Designing a nanobody against an AsnC/Lrp ligand binding domain protein

The target is the transcription regulator AsnC/Lrp ligand binding domain-containing protein from Thermoproteaceae.

Target sequence: MFEIFILVQTKVGKAFQVTEQIRSIPGIKSTYTVTGPYDIIASMEIENIESLEDIIKRIHAIDGVERTLTAMVIKKY

Starting nanobody, numbered sequentially along the chain: QLQLVESGGGLVQAGGSMRLSCAASRNEDFFWTGWHRQAPGKQRELVAKILFDKITYADSVKGRFTISRDNTKNTVYLQMNSLKVEDTAVYYCAAFDFETGTTYWGQGTQVTVSS

Folding the sequences together gives this model.
């Protein structure tokens, strides 16, 4: 089981539209609109790390997505 | 524009060893990097991949090949030992950039194993 956070930067005015489409991606656990240099944080848990590549590609296909940052949990304390 | 450049291929006798190198054109932290190969008439297949501390090998190369990374040189290596004629292929370096969702591929380096 891999725990992943994806931060998404969107074009001006696109954050809610992008958030709704991200929420529909299988495997997404939670989605948050946030302040700061990124607009959205999505969390997910996946069994197979190879699924991450397809998920990232799906996010980048959403109109209004500019950049993402993917953080994989290595260890929880 | 990120470019991956393979080197180290060539002709080697069966039972021999060879090390491939893949240099990235700029300093980049990839989420995964790896090696694929394509033998004549066959589909490209994964050989070895690094994602953080997790390493994956194809069953056909386990125990014979070792992948490693030197982040100070932006370089990934594939050490190939106990080479077989069946290992003859074009070897491609690949890396996945999660920031842009893009897989980058090198141009490939030929490895030929003679009996």
């Amino acid at each position: 089981m891999f725990e992943i956070f994806i931060l998404v930067q969107t074009k001006v005015g696109k954050a809610f539209q992008v958030t709704e489409q991200i929420r529909s991606i299988p495997g997404i656990k939670s989605t948050y609109t946030v302040t700061g240099p990124y607009d959205i944080i999505a969390s997910m848990e996946i069994e197979n790390i190879e699924s991450l590549e397809d998920i990232i590609k799906r996010i980048h296909a959403i109109d209004g997505v500019e950049r993402t940052l993917t953080a994989m949990v290595i260890k929880k304390y | 524009q990120l470019q991956l450049v393979e080197s180290g291929g060539g002709l080697v006798q069966a039972g021999g060893s060879m090390r491939l190198s893949c240099a990235a054109s700029r300093n980049e932290d990839f989420f995964w990097t790896g090696w694929h190969r394509q033998a004549p008439g066959k589909q490209r297949e994964l050989v070895a991949k690094i994602l953080f501390d997790k390493i994956t090998y194809a069953d056909s190369v386990k125990g014979r090949f070792t992948i490693s990374r030197d982040n100070t040189k932006n370089t990934v290596y594939l050490q190939m030992n106990s080479l077989k004629v069946e290992d003859t292929a074009v070897y491609y370096c690949a890396a996945f950039d999660f920031e842009t969702g893009t897989t980058y591929w090198g141009q490939g380096t030929q490895v030929t194993v003679s009996s």

Every structure and binding effect described here is predicted by computation, and none has been measured.

Round 1. Problem: What do F98Y, E99N, T100H and G101I do in the binder's CDR3 loop? Solution: The variant scores below the starting design, which remains the current lead. Originally, binder F98 rests against target L52, I56 and T70, while the backbone of binder E99 hydrogen-bonds to target H60 and T68. The mutant cannot be placed reliably, and no single mutation can be blamed.

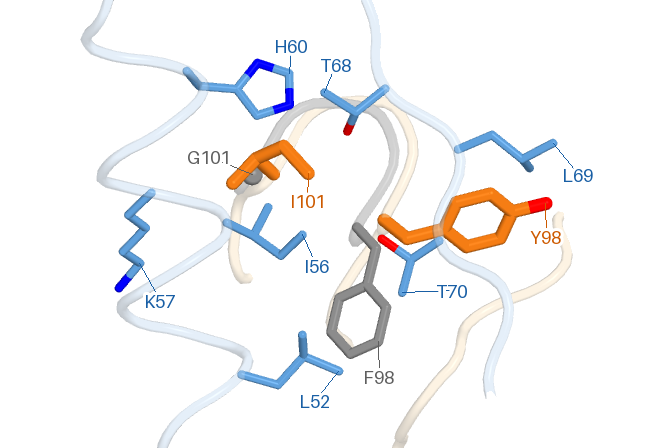
F98Y and G101I overlaid on the earlier pose near target L52, I56, H60 and T70, with old side chains gray, new ones orange and target residues blue. These views use one predicted model apiece and draw its polar contacts as dashes; a bond that most other predictions lack is treated as absent in the text.

Round 2. Problem: How do L51V, F52H and K54L in CDR2 fare alongside T100R in CDR3? Solution: They score about level with the current lead and are not kept. Binder V51 and H52 preserve the contacts with target I49 and M72, respectively. Binder L54 leans more fully on target I49 than lysine does, and position 100 still only grazes target H60.

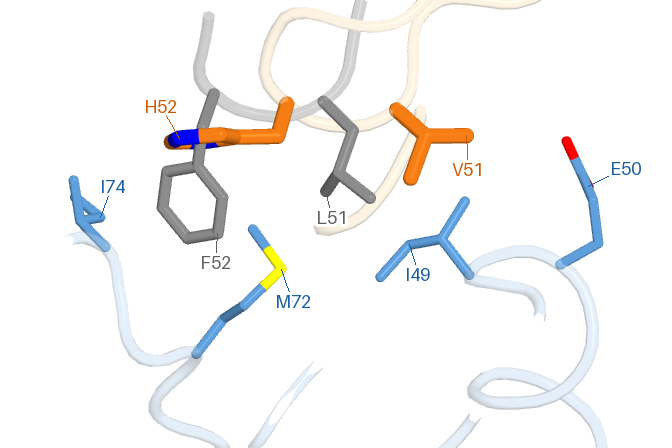
L51V and F52H beside target I49, E50 and M72.

Round 3. Problem: What if W32N in CDR1 joins F96M, F98H and T100Y? Solution: This set scores below the current lead. It replaces three binder rings that lie against a target helix: W32 at target E53, F96 at target E53, I56 and K57, and F98 at target L52 and I56. No dependable pose emerges, perhaps because too much nonpolar surface is lost.

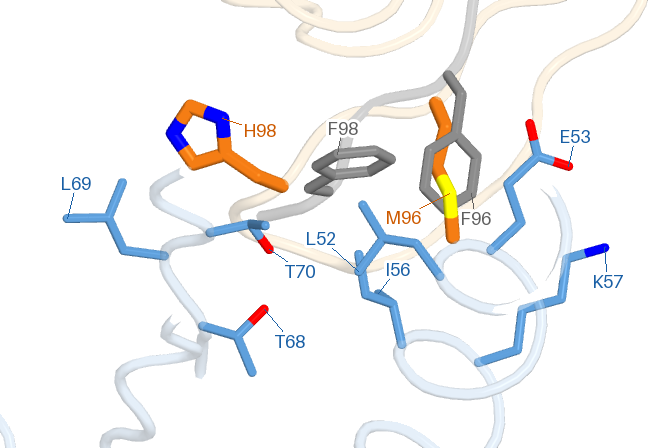
F98H and F96M with target L52, E53, I56 and K57.

Round 4. Problem: Where do L51V, K54V, G101Q and T103H leave the design? Solution: It scores below the current lead, with an uncertain position on the target. Binder L51 normally touches target I49, while the other three sites make only glancing contact. L51V also appears in the neutral round 2, so suspicion falls on its companions, though the contacts do not explain the drop.

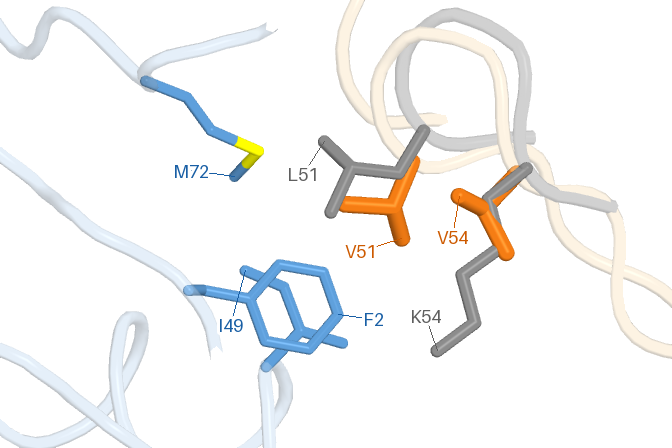
L51V and K54V overlaid on the earlier pose near target F2, I49 and M72.

Round 5. Problem: What follows from W32Y, F96K, E99T and T103E? Solution: The result scores below the current lead and has no trustworthy pose. F96K puts a positive charge where the binder's ring covers target I56 and K57. Repulsion from that target lysine is plausible, but three other mutations cloud the reading.

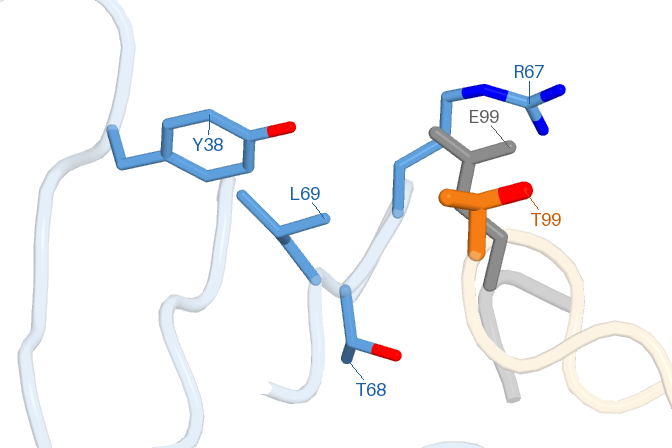
E99T overlaid on the earlier pose near target R67, T68 and L69.

Round 6. Problem: What does F96R do alone? Solution: Arginine scores below the current lead's phenylalanine. The ring lies across target E53, I56 and K57, whereas the mutant finds no convincing placement. Glutamate and lysine have nonpolar stems beneath their charged tips, so this patch probably suits a hydrophobic ring better than its charges suggest.

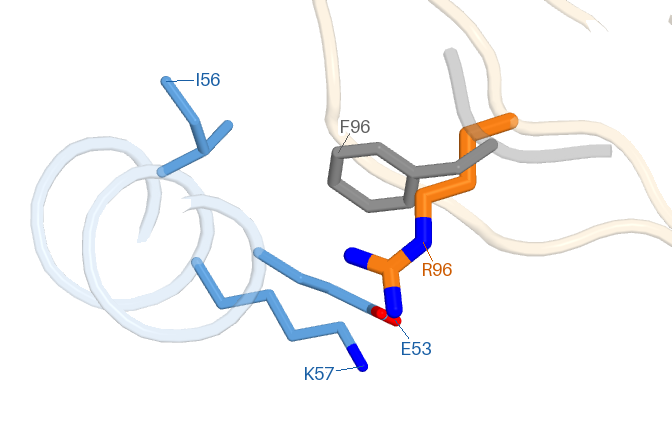
F96R overlaid on the earlier pose beside target E53, I56 and K57.

Round 7. Problem: How does the single CDR2 mutation F52L fare? Solution: It scores below the current lead. Binder F52 sits against M72 on a target strand, and with leucine the complex is no longer predicted with confidence. In this version of the binder, the smaller side chain may give too little support there.

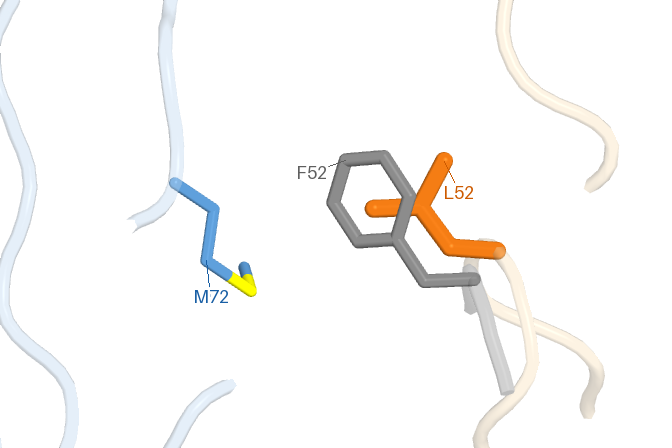
F52L overlaid on the earlier pose beside target M72.

Round 8. Problem: What comes of combining L51F, F96L, F98H and E99L? Solution: The combination scores below the current lead. It alters the binder's contact with target I49 and both of its rings at target I56, leaving no reliable pose. F98H has now appeared in two losing sets, which hints that a polar ring is unwelcome but does not isolate it.

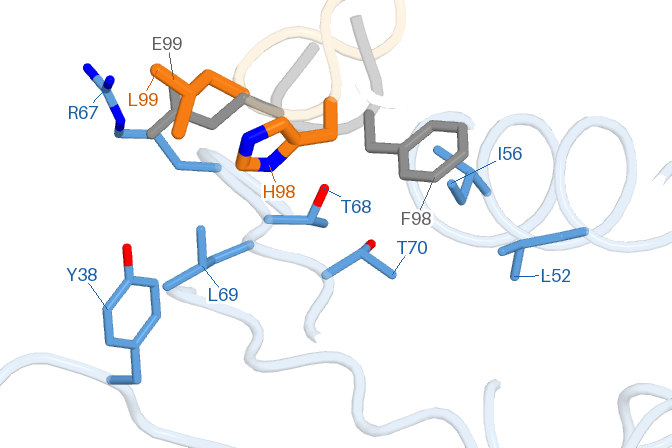
F98H and E99L with target L52, I56, T68 and T70.

Round 9. Problem: What does F98L do by itself? Solution: It scores far above the starting design and becomes the current lead. Leucine keeps the packing against target L52, I56 and T70 and the backbone hydrogen bond to target T68, so its branched shape may simply fit better between helix and strand. Elsewhere, binder K54 takes over from binder K49 in a salt bridge with target E50, and the backbone of binder T100 gains a hydrogen bond to target H60.

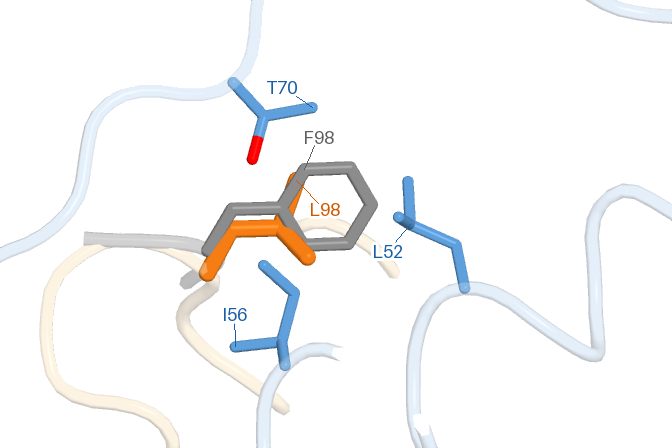
F98L among target L52, I56 and T70.

Round 10. Problem: What is the effect of adding W32R and T100H? Solution: The pair scores below the current lead. Binder W32 both presses against and hydrogen-bonds to target E53, while arginine offers a salt bridge instead. Binder H100 keeps the backbone bond to target H60, and binder K49 regains its bridge to target E50. The extra charge pairs may not repay the lost packing.

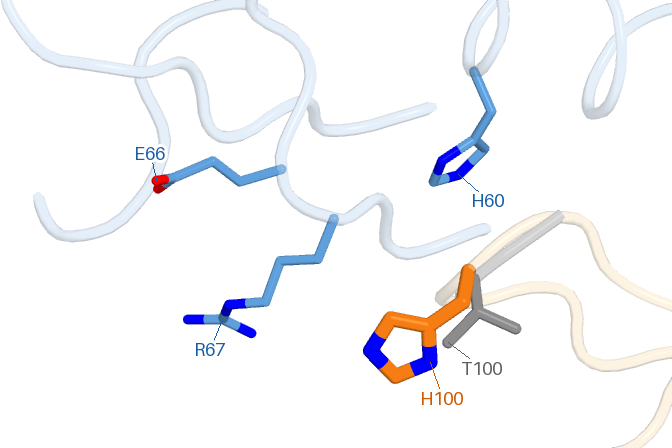
T100H near target H60, E66 and R67.

Round 11. Problem: How do W32I, K54R, E99N and G101A, spread over all three loops, perform? Solution: Together they score above the current lead, and all four are carried forward. Binder I32 loses tryptophan's hydrogen bond but touches target I49 as well as E53. Binder R54 trades the salt bridge with target E50 for packing against target F2 and I49. Binder N99 retains backbone bonds to target H60 and T68 and adds a side-chain bond to the backbone of target T70, while binder A101 sets its methyl against target H60. The pose also shifts: binder K49 pairs with target E53, binder L51 reaches target M72, and binder T56 hydrogen-bonds to target E50, as binder F31 and F52 leave target I49. No one mutation can claim the gain.

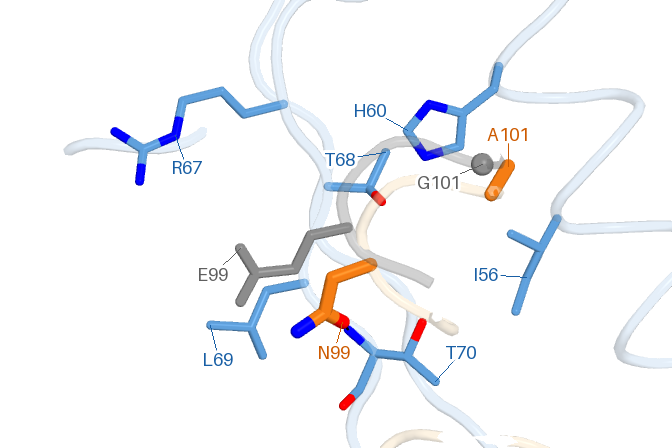
E99N and G101A with target H60, T68 and T70.

Round 12. Problem: What happens when F52L is paired with I55T in CDR2? Solution: The pair scores above the current lead and is kept. Binder L52 still meets target M72, and position 55 still just brushes target I49. Binder L98 now reaches target M72 too, while binder T56 loses its hydrogen bond to target E50. Since F52L alone loses in round 7, the difference may lie in I55T or in the intervening mutations and shifted pose.

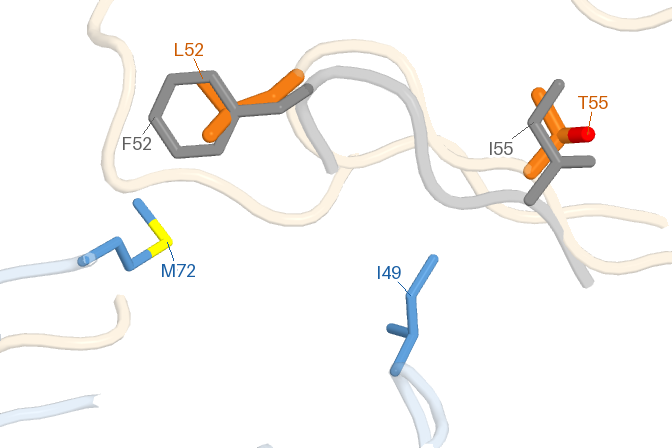
F52L and I55T near target I49 and M72.

Round 13. Problem: How does the design respond to I32E in CDR1? Solution: It scores far below the current lead. Isoleucine's packing against target I49 and E53 gives way to a negative charge close to that same E53, making repulsion a likely cause. The binder moves, and its K49 loses both the salt bridge to target E53 and contact with target I49.

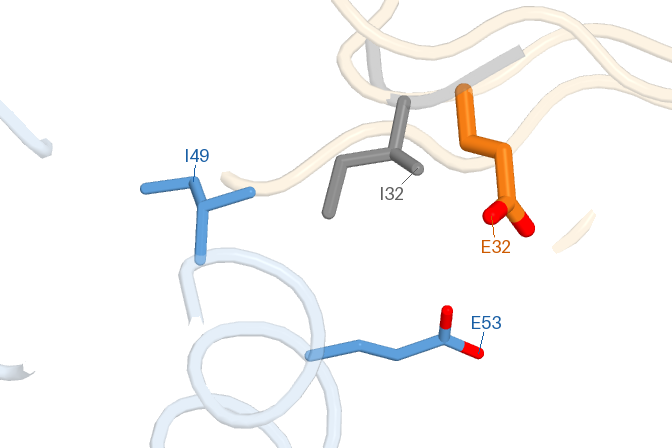
I32E beside target I49 and E53.

Round 14. Problem: What do K49Y, R54W, F96R and A101W do together? Solution: They score far below the current lead, with no credible pose. The binder gives up the lysine that pairs with target E53 and the arginine that hydrogen-bonds to the backbone of target M1. Tryptophan may also crowd target H60 where alanine fits, and F96R has already lost alone.

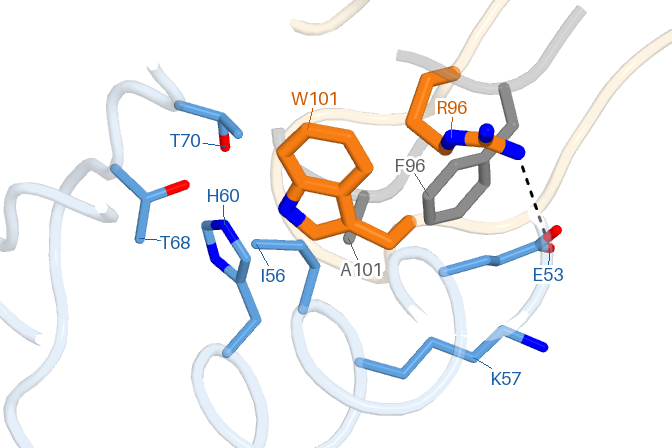
A101W and F96R with target E53, I56, K57 and H60.

Round 15. Problem: Where do F30L, I32M, T56V and N99R land? Solution: This variant scores far below the current lead. Binder M32 keeps isoleucine's partners, position 56 moves from target E50 to I49, and position 30 loses a faint contact with target M72. The clearest change is at binder R99, which lacks asparagine's hydrogen bonds to target H60, T68 and T70. That loss probably matters, though binder R54 also lets go of target M1, and binder L98 of target M72.

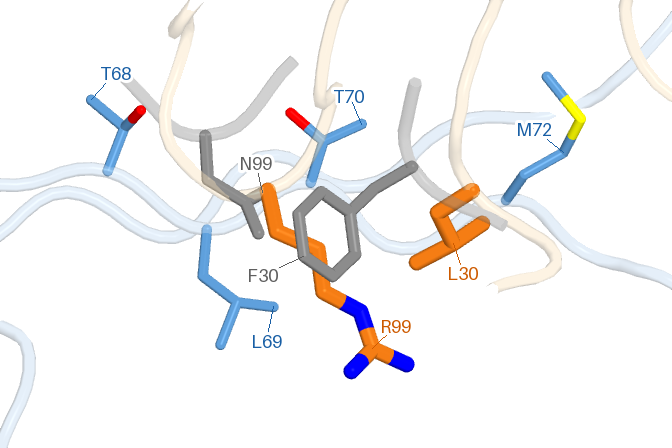
N99R and F30L near target T68, L69, T70 and M72.

Round 16. Problem: What about E28I, F30N and F31Y in CDR1, with T56L in CDR2? Solution: The set scores above the current lead and replaces it. Binder positions 28 and 31 have no lasting target contact before or after, and binder N30 only skims target T70 and M72. Binder L56 lies against target E50 as threonine does, perhaps covering its stem better. The contacts change too little to explain the gain.

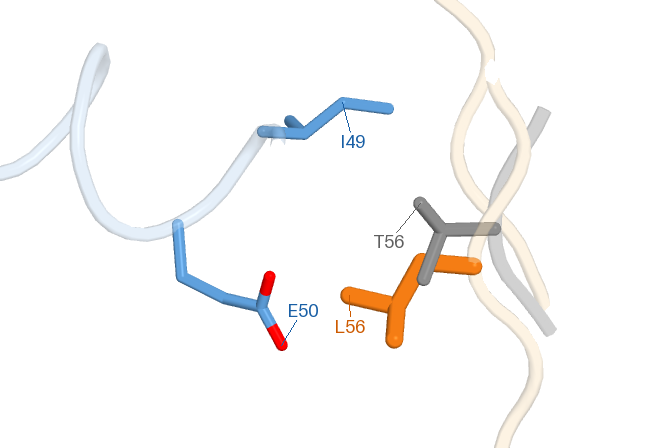
T56L beside target I49 and E50.

Round 17. Problem: How do K49F and F96Y fare as a pair? Solution: They score far below the current lead, and the complex cannot be modelled reliably. K49F removes the charge that pairs with target E53, while F96Y adds a hydroxyl to the ring lying on target E53, I56 and K57. Either or both could disrupt the fit to this helix.

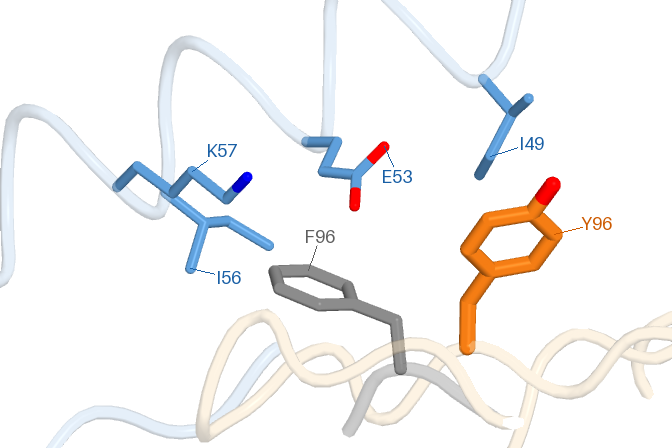
F96Y with target E53, I56 and K57.

Round 18. Problem: What results from I50F, L56Y, L98I and N99H? Solution: The variant scores below the current lead. Binder position 50 remains marginal at target I49, and binder Y56 stays on target E50. Binder I98 loses target L52, while binder H99 preserves the hydrogen bonds and adds packing against target L69 and T70. These contacts offer no clear cause for the decline.

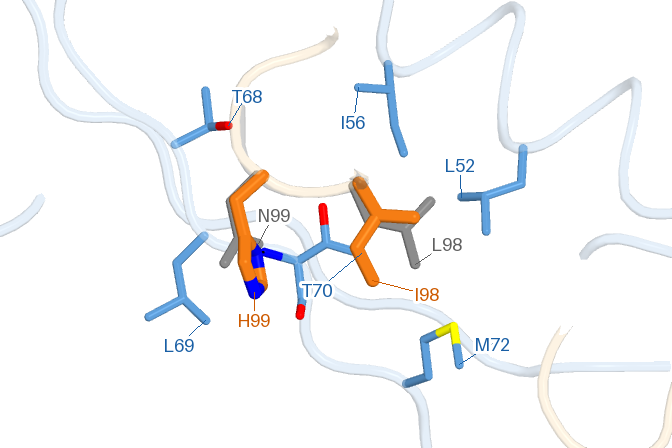
L98I and N99H among target L52, I56, T68 and T70.

Round 19. Problem: What changes with R54K and L98I? Solution: The pair scores about even with the current lead, which stays in place. Binder K54 keeps target F2 and I49 but loses M1. Binder I98 again loses target L52 while holding target I56, T70 and M72. Both lost contacts therefore look dispensable, and the decline in round 18 more likely involves its other mutations.

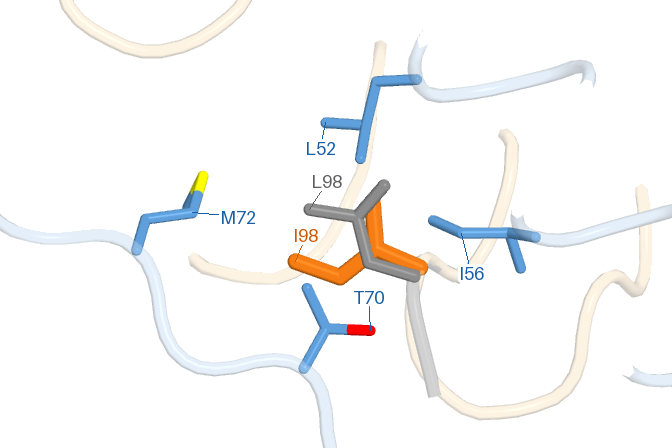
L98I with target L52, I56, T70 and M72.

The best design overall comes from round 16 and scores far above the start, with a confidently predicted interface. It carries E28I, F30N, F31Y, W32I, F52L, K54R, I55T, T56L, F98L, E99N and G101A.

Final sequence: QLQLVESGGGLVQAGGSMRLSCAASRNIDNYITGWHRQAPGKQRELVAKILLDRTLYADSVKGRFTISRDNTKNTVYLQMNSLKVEDTAVYYCAAFDLNTATTYWGQGTQVTVSS

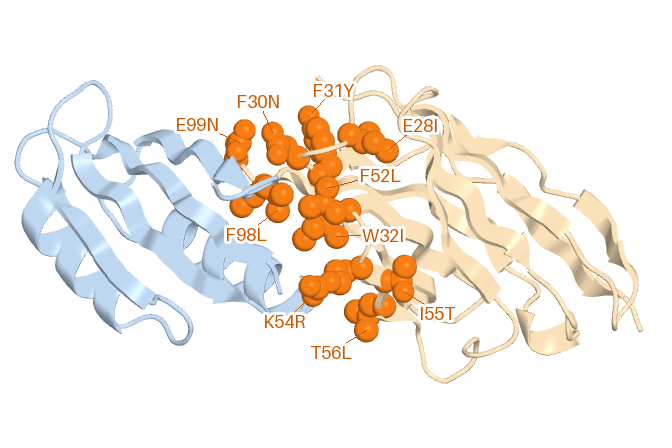
The whole final complex, with the target pale blue, the binder pale orange and side chains that differ from the start as orange spheres.

For this target, the predictions favor a hydrophobic CDR3 core with hydrogen bonds beside it. Binder position 96 does best as phenylalanine, lying across target E53, I56 and K57. Position 98 prefers a branched aliphatic side chain against target I56, T70 and M72, and F98L is the only gain traced to a single mutation. Next to it, the favored binder uses N99 to bond with target H60, T68 and T70, and a small A101 to touch target H60.

In the other loops, the predictions favor a nonpolar binder I32 against target I49 and E53, with a positive binder K49 pairing with that glutamate. Binder leucines 51, 52 and 56 together cover target F2, I49, E50 and M72, while either arginine or lysine appears to serve at binder position 54. The predictions argue most directly against a negative charge at binder position 32 and arginine at 96. With less certainty, because the mutations come in groups, they also disfavor aromatic rings at 49, polar rings at 98 and losing the hydrogen bonds at 99.